# Tuning a nanobody against a TNase-like protein

The target is a TNase-like domain-containing protein from Oscillatoriales, possibly a single domain of it, and the binder is a 117-residue nanobody.

Target sequence: MKMKVAFITDGDTIGVICPSQFEGNKRLRLVGIDCPERKSVEGQIARDYTYSLCPPNQEIKVVLVTGDRHWGRLVGAVYIEEGIYVNELIVSAGWARAVPEFQIQTPQWERIVKAEEWAKRRKLGIWAEGANSRGSQYK

Starting nanobody: QVQLQESGGGLVQPGGSLRLSCAASGFTLDGRVLRWYRQAPGEEREFVAFIPDPYGVTNYADSVKGRFTISRDNGKNTLYLQMNSLKPEDTAVYFCVAYLPGGRESWGQGTQVTVSS

The two are predicted to dock like this:
């Protein structure tokens, strides 16, 4: 389903526009991944990374998971191009963990797991040792 | 100051090649997602190519796949676009963009590519 990005709330939540399906903006939760809290340093970096993948006005393809489309937020997998899986890229950069409770609902779950293993092995993002290196890099 | 500067554009015959450069100053490209866009007269900017860091999956608009290659040299703080087998429809101003903390965007001023027989 094609949508357009309206805004980025945090690393795993974006605002989307799809006039053919709903009026105005709806929040979309990225299925199968979990970013740090938005208020934390790590959460701000995660948000900036998601922004860089799908900035406002970016056309995206969304694979929706069942959810409240009228009054709640949408849940789904986000692709910016065929083969560019946004949920996977956030995990691969070390800015989200895989959420096994959503394995069945998450398209291409094995890519998410492999991306997390890759980020852990490289000690990226949330897997890094020592808070000082993260703070210095971001500042 | 944060700045991106494109170079390497020019006039080229169909089937020719150009290599665009995008030099960054005031910030480092290391660890950043980078893109090339282009804009032809009277049209909206369109996506050309994408390169993330550290996960190295590149991607391209369908119109340029197999002909263009995006790359980066973090040591030189520079992004590149190698353009081969150029066609008249590739004529546009080419822009690089980097995404900065706080949801900010840095865009270059652009470099003109003209493909004409």
């Amino acid at each position: 389903m094609k949508m357009k990005v309206a805004f980025i709330t945090d690393g795993d939540t974006i605002g989307v526009i799809c006039p053919s399906q709903f009026e105005g903006n709806k929040r979309l939760r990225l299925v199968g991944i979990d970013c740090p809290e938005r208020k934390s340093v790590e959460g701000q970096i995660a948000r900036d990374y998601t922004y860089s993948l799908c900035p406002p006005n970016q056309e995206i393809k969304v694979v929706l998971v069942t959810g409240d489309r009228h009054w709640g937020r949408l849940v789904g997998a986000v692709y910016i191009e065929e083969g560019i899986y946004v949920n996977e890229l956030i995990v691969s950069a070390g800015w989200a963990r895989a959420v096994p409770e959503f394995q069945i609902q998450t398209p291409q779950w094995e890519r998410i797991v492999k991306a997390e293993e890759w980020a852990k092995r490289r000690k990226l993002g949330i897997w890094a040792e020592g808070a000082n290196s993260r703070g210095s890099q971001y500042k | 100051q944060v700045q991106l500067q494109e170079s390497g554009g020019g006039l080229v015959q169909p089937g020719g090649s150009l290599r665009l450069s995008c030099a960054a100053s005031g910030f480092t490209l290391d660890g950043r997602v980078l893109r090339w866009y282009r804009q032809a007269p009277g049209e909206e900017r369109e996506f050309v190519a994408f390169i993330p860091d550290p996960y190295g999956v590149t991607n391209y608009a369908d119109s340029v796949k197999g002909r263009f290659t995006i790359s980066r040299d973090n040591g030189k703080n520079t992004l590149y676009l190698q353009m081969n087998s150029l066609k008249p429809e590739d004529t546009a101003v080419y822009f690089c963009v980097a995404y900065l903390p706080g949801g900010r965007e840095s865009w270059g001023q652009g470099t003109q590519v003209t493909v004409s027989s």

Numbering runs sequentially along each chain, without an antibody scheme. Every structure and binding verdict here comes from computation, not experiment.

The starting design sits mostly against helices. In CDR1, V33 and R35 meet the stretch around target S52 and L53. CDR2 covers a largely hydrophobic surface including target I84, L89 and W118, while CDR3 lies along target D48 and Y51. Each variant is compared with the baseline, the best design so far.

## 1. P54F/G102F

Problem: Binder P54 rests on target A93 and W118, and G102 makes a backbone hydrogen bond to target D48. What do two phenylalanines do here?

Solution: The pair is expected to enhance affinity and becomes the baseline. F102 keeps the bond and adds packing on target Y138, while F54 only grazes target W118. Binder D53 also gains a hydrogen bond to target Y49. Either swap could be responsible.

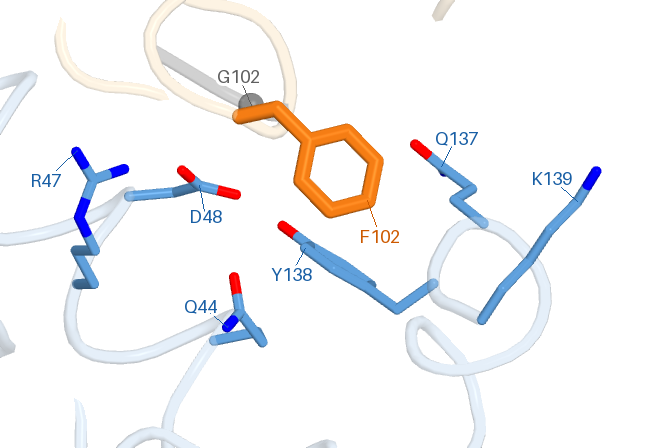
G102F near target D48 and Y138, with the old side chain gray, the new one orange and target residues blue. Each close-up shows one of several predicted models, with close polar atoms joined by dashes; a bond that most other predictions lack is treated as absent in the text.

## 2. F50L

Problem: In CDR2, F50 packs against target L53 and I84. Can leucine do the same job?

Solution: It is expected to reduce affinity, so F50 stays. L50 merely brushes target I80 and I84. Although still hydrophobic, it is probably too small to fill the ring's space.

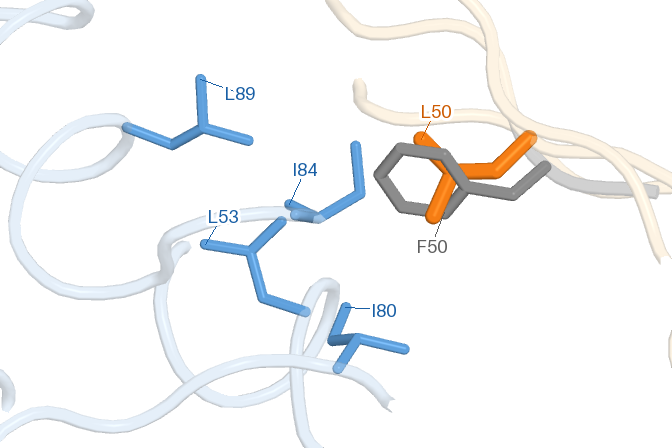
F50L among target L53, I80, I84 and L89.

## 3. R35K

Problem: Binder R35 hydrogen-bonds to the backbone of target S52 and L53 and leans on target P55. Is lysine interchangeable with it?

Solution: The swap is expected to reduce affinity and is dropped. K35 keeps both bonds but loses the P55 contact. Arginine's broad, flat tip may fit this site better, so charge alone seems insufficient.

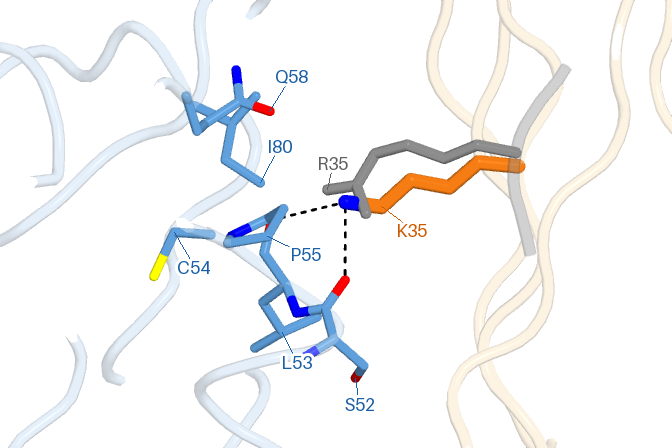
R35K beside target S52, L53 and P55.

## 4. P52S

Problem: Binder P52, in CDR2, has no steady contact with the target. What happens with serine there?

Solution: Serine is expected to enhance affinity and joins the baseline. It makes no steady contact either, but binder F54 now reaches target L124, and V57 reaches target L89. Removing proline's constraint may let the loop settle.

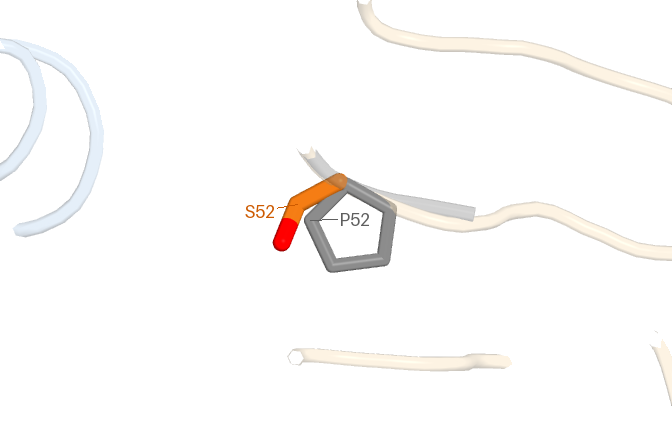
P52S, with no target residue close enough to draw.

## 5. V57T/F102G

Problem: Binder V57 packs on target I84 and L89, and F102 bonds through its backbone to target D48. How do threonine and a return to glycine compare?

Solution: Together they are expected to reduce affinity sharply, and neither is kept. T57 hardly reaches target L89, G102 hardly reaches target D48, and binder Y55 loses a hydrogen bond to target E88. A hydroxyl on a hydrophobic patch and a looser CDR3 could both contribute.

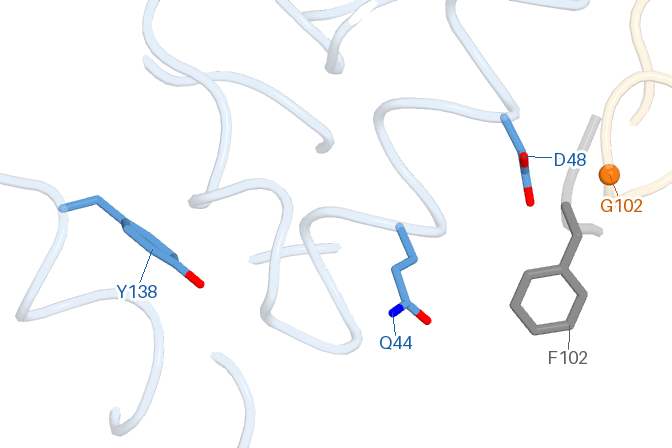
F102G near target Q44, D48 and Y138.

## 6. Y99F/P101Y

Problem: In CDR3, Y99 lies against target Y51, S52 and P55, while P101 skims target D48. What if one loses a hydroxyl and the other becomes tyrosine?

Solution: This variant is expected to reduce affinity greatly and is set aside. Y101 finds target I45, Y138 and K139, but F99 loses target P55. Binder Y55 and E105 also lose their hydrogen bonds. The new packing may come at the price of shifting the interface.

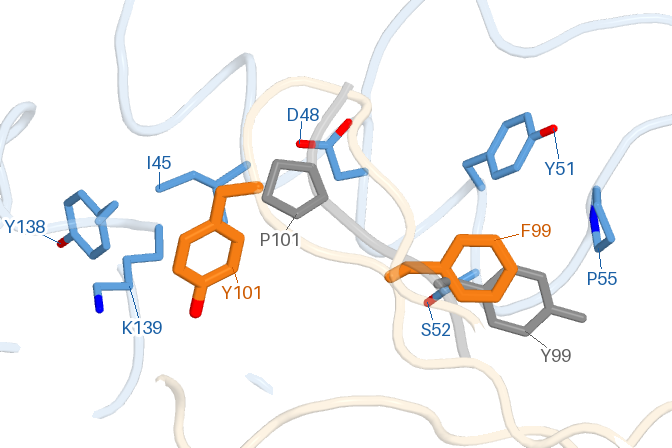
Y99F/P101Y with target Y51, S52, P55 and Y138.

## 7. F54S/T58I

Problem: In CDR2, F54 packs on target L124, and T58 grazes target I84. What follows from serine and isoleucine?

Solution: These swaps are expected to enhance affinity, and both carry forward. Neither new residue makes much contact. However, binder R35 gains a salt bridge to target E81, and F50 packs on target I84 and L89. The benefit looks indirect and cannot be assigned to either swap alone.

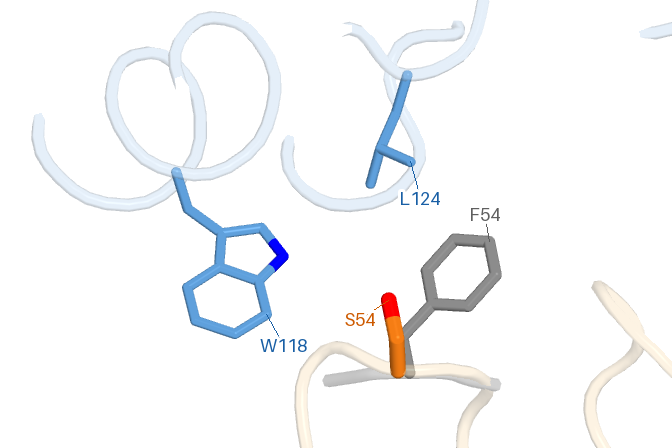
F54S near target W118 and L124.

## 8. S52Y/V57T

Problem: Binder S52 makes no steady contact, while V57 sits on target I84 and L89. How do tyrosine and threonine fare?

Solution: The combination is expected to reduce affinity substantially, leaving the baseline in place. Y52 reaches target Y49, but T57 holds only target I84. Both variants containing V57T lose L89 packing at that position, which casts suspicion on threonine without isolating it.

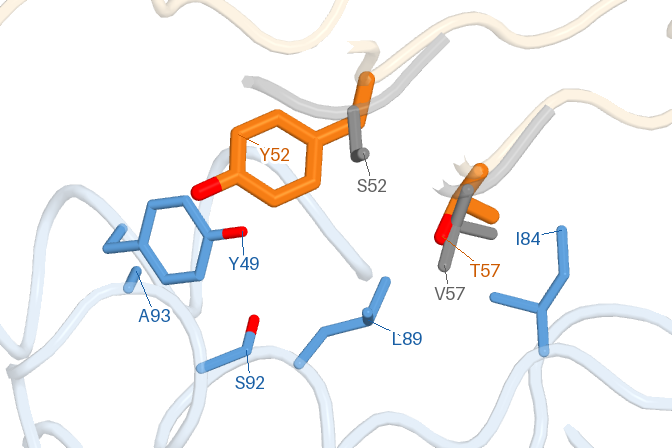
S52Y/V57T with target Y49, I84 and L89.

## 9. Y55M/F102R

Problem: Binder Y55 hydrogen-bonds to target E88 and packs on it and on target L89, S92, A115 and W118. Binder F102 touches target Q44 and bonds to target D48. Can methionine and arginine replace these rings?

Solution: The replacements are expected to reduce affinity and are discarded. M55 loses target E88 and L89, while R102 keeps the backbone bond but loses target Q44. Flexible chains probably cover these surfaces less well, though the two effects are entangled.

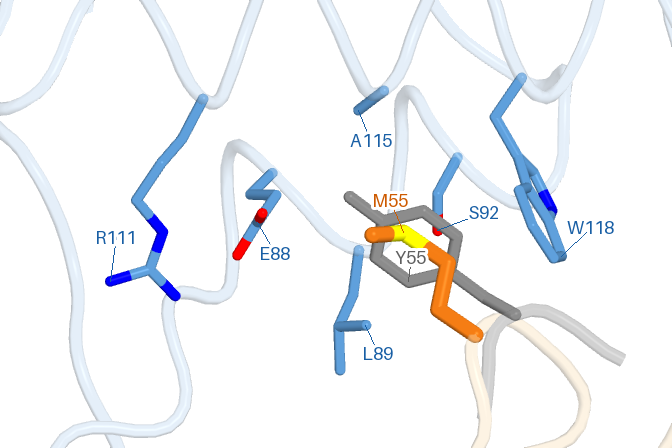
Y55M beside target E88, L89, S92, A115 and W118.

## 10. P101A

Problem: Binder P101 only skims target D48. Does alanine make a difference?

Solution: Predicted affinity is about unchanged, so the baseline keeps proline. A101 lightly brushes target D48 and Y138. Binder E105 loses its hydrogen bond to target Y51, suggesting that neither this bond nor the proline ring is essential.

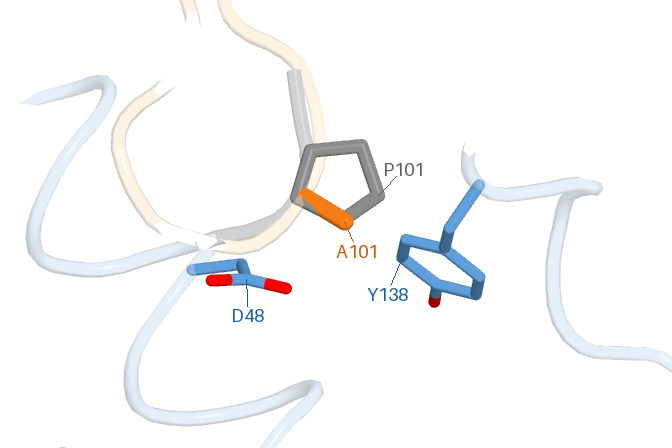
P101A near target D48 and Y138.

## 11. V57I/G103R

Problem: Binder V57 contacts target I84 and L89, and G103 makes a backbone hydrogen bond to target Y51. What do larger side chains bring?

Solution: They are expected to leave affinity much the same and are not adopted. I57 preserves valine's contacts. R103 gains a salt bridge to target D48 and a hydrogen bond to target Q44, but sits near positively charged target R47. Attraction and repulsion may cancel.

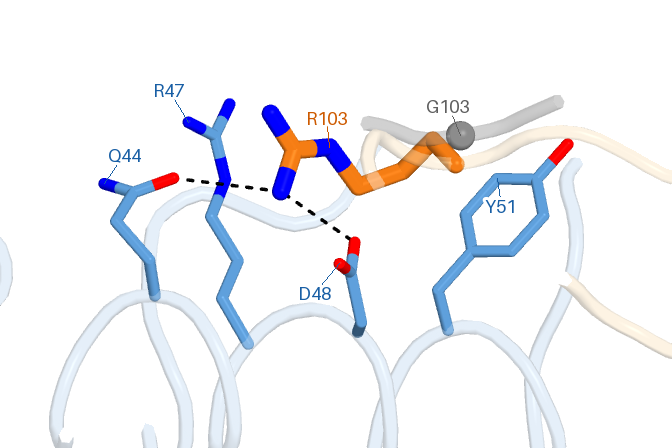
G103R among target Q44, R47, D48 and Y51.

## 12. D53Q

Problem: In CDR2, D53 hydrogen-bonds to target Y49. Will a longer, neutral glutamine serve?

Solution: This single swap is expected to reduce affinity markedly, so D53 remains. Q53 has no steady contact, and binder R35 and N59 both lose their bonds to target E81. The short carboxylate may help position the whole loop.

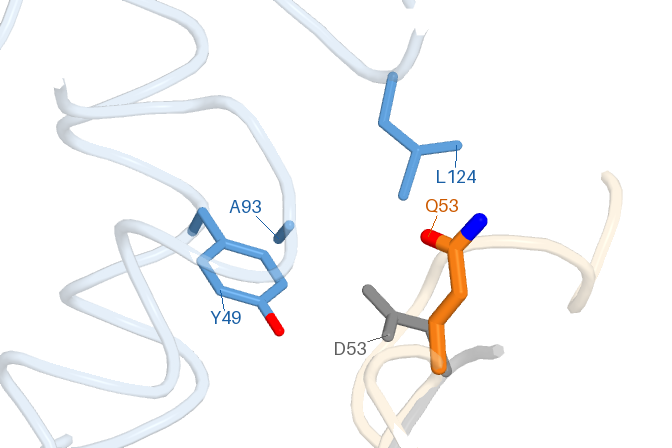
D53Q near target Y49, A93 and L124.

## 13. Y55L/P101V

Problem: Binder Y55 spans the surface from target E88 to W118, while P101 sits lightly by target D48. What about leucine and valine?

Solution: The pair is expected to reduce affinity steeply and is rejected. L55 cannot hydrogen-bond to target E88 and loses target L89 and A115. V101 is as peripheral as proline, making the tyrosine's loss the likelier cause.

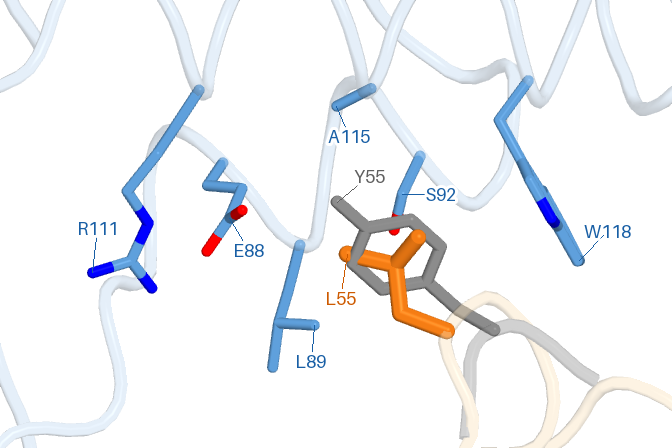
Y55L beside target E88, L89, S92, A115 and W118.

## 14. R35Y

Problem: Binder R35 links the backbone of target S52 and L53 with a salt bridge to target E81. Can tyrosine take over?

Solution: Tyrosine is expected to reduce affinity by a wide margin, and arginine stays. Y35 contacts only target S52, and binder F47 and N59 lose their hold on target E81. A neutral ring apparently cannot sustain this polar network.

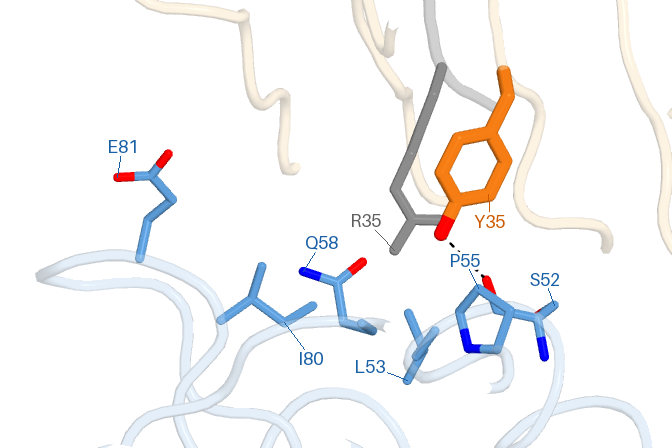
R35Y with target S52, L53 and E81.

## 15. F50Y/Y55D

Problem: Binder F50 rests on target L53, I84 and L89, and Y55 bonds to target E88 amid broad packing. How does a more polar pair behave?

Solution: It is expected to reduce affinity severely and is not retained. The model cannot place this variant reliably, so its contacts are unknown. Plausibly, aspartate repels target E88, or the added hydroxyl suits the hydrophobic patch poorly.

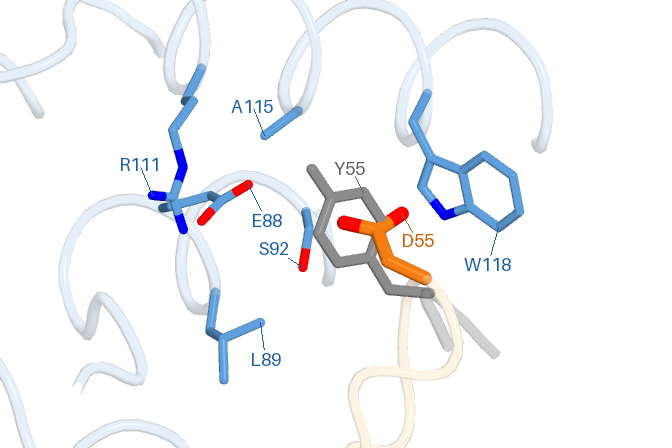
Y55D near target E88, L89 and W118, with the variant laid onto the baseline's pose.

## 16. V33T/S54K

Problem: Binder V33 packs on target Y49, S52 and L53, and S54 grazes target W118 and L124. What do threonine and lysine change?

Solution: These swaps are expected to reduce affinity heavily, so the baseline stands. T33 hydrogen-bonds to target S52 but loses target L53, while K54 lies on target W118. Lost hydrophobic packing or a poorly placed charge could explain the drop.

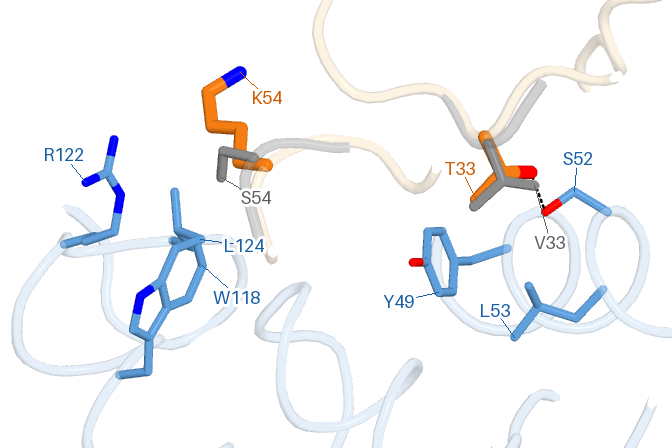
V33T/S54K with target Y49, S52, L53 and W118.

## What this target wants

The best design is variant 7, which differs from the start by P52S/P54S/T58I/G102F. It is expected to enhance affinity greatly over the starting nanobody, and its interface is modelled with confidence.

Final nanobody: QVQLQESGGGLVQPGGSLRLSCAASGFTLDGRVLRWYRQAPGEEREFVAFISDSYGVINYADSVKGRFTISRDNGKNTLYLQMNSLKPEDTAVYFCVAYLPFGRESWGQGTQVTVSS

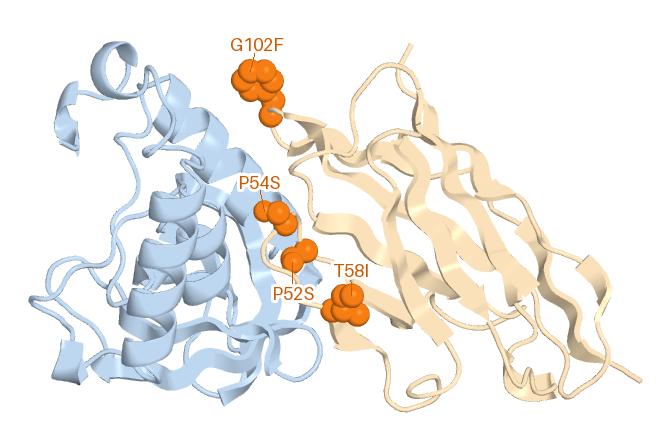
The final complex, with the target pale blue, the binder pale orange and the changed side chains as orange spheres.

The predictions favor two precise polar anchors on the binder: R35, bridging target S52, L53 and E81, and D53, bonded to target Y49. They also favor a full phenylalanine ring at binder position 50, over target L53, I84 and L89.

With less certainty, since these swaps came in pairs, they favor Y55 between target E88 and W118, small hydrophobic side chains at binder positions 33 and 57, and Y99 and F102 along the helix carrying target D48. Serines at binder positions 52 and 54 seem to give CDR2 room to settle, and position 101 tolerates alanine.

The modelled outcomes argue against replacing the anchors, shrinking the aromatic rings or adding polar groups over the hydrophobic patch. Extra contacts at the rim are no guarantee of higher predicted affinity.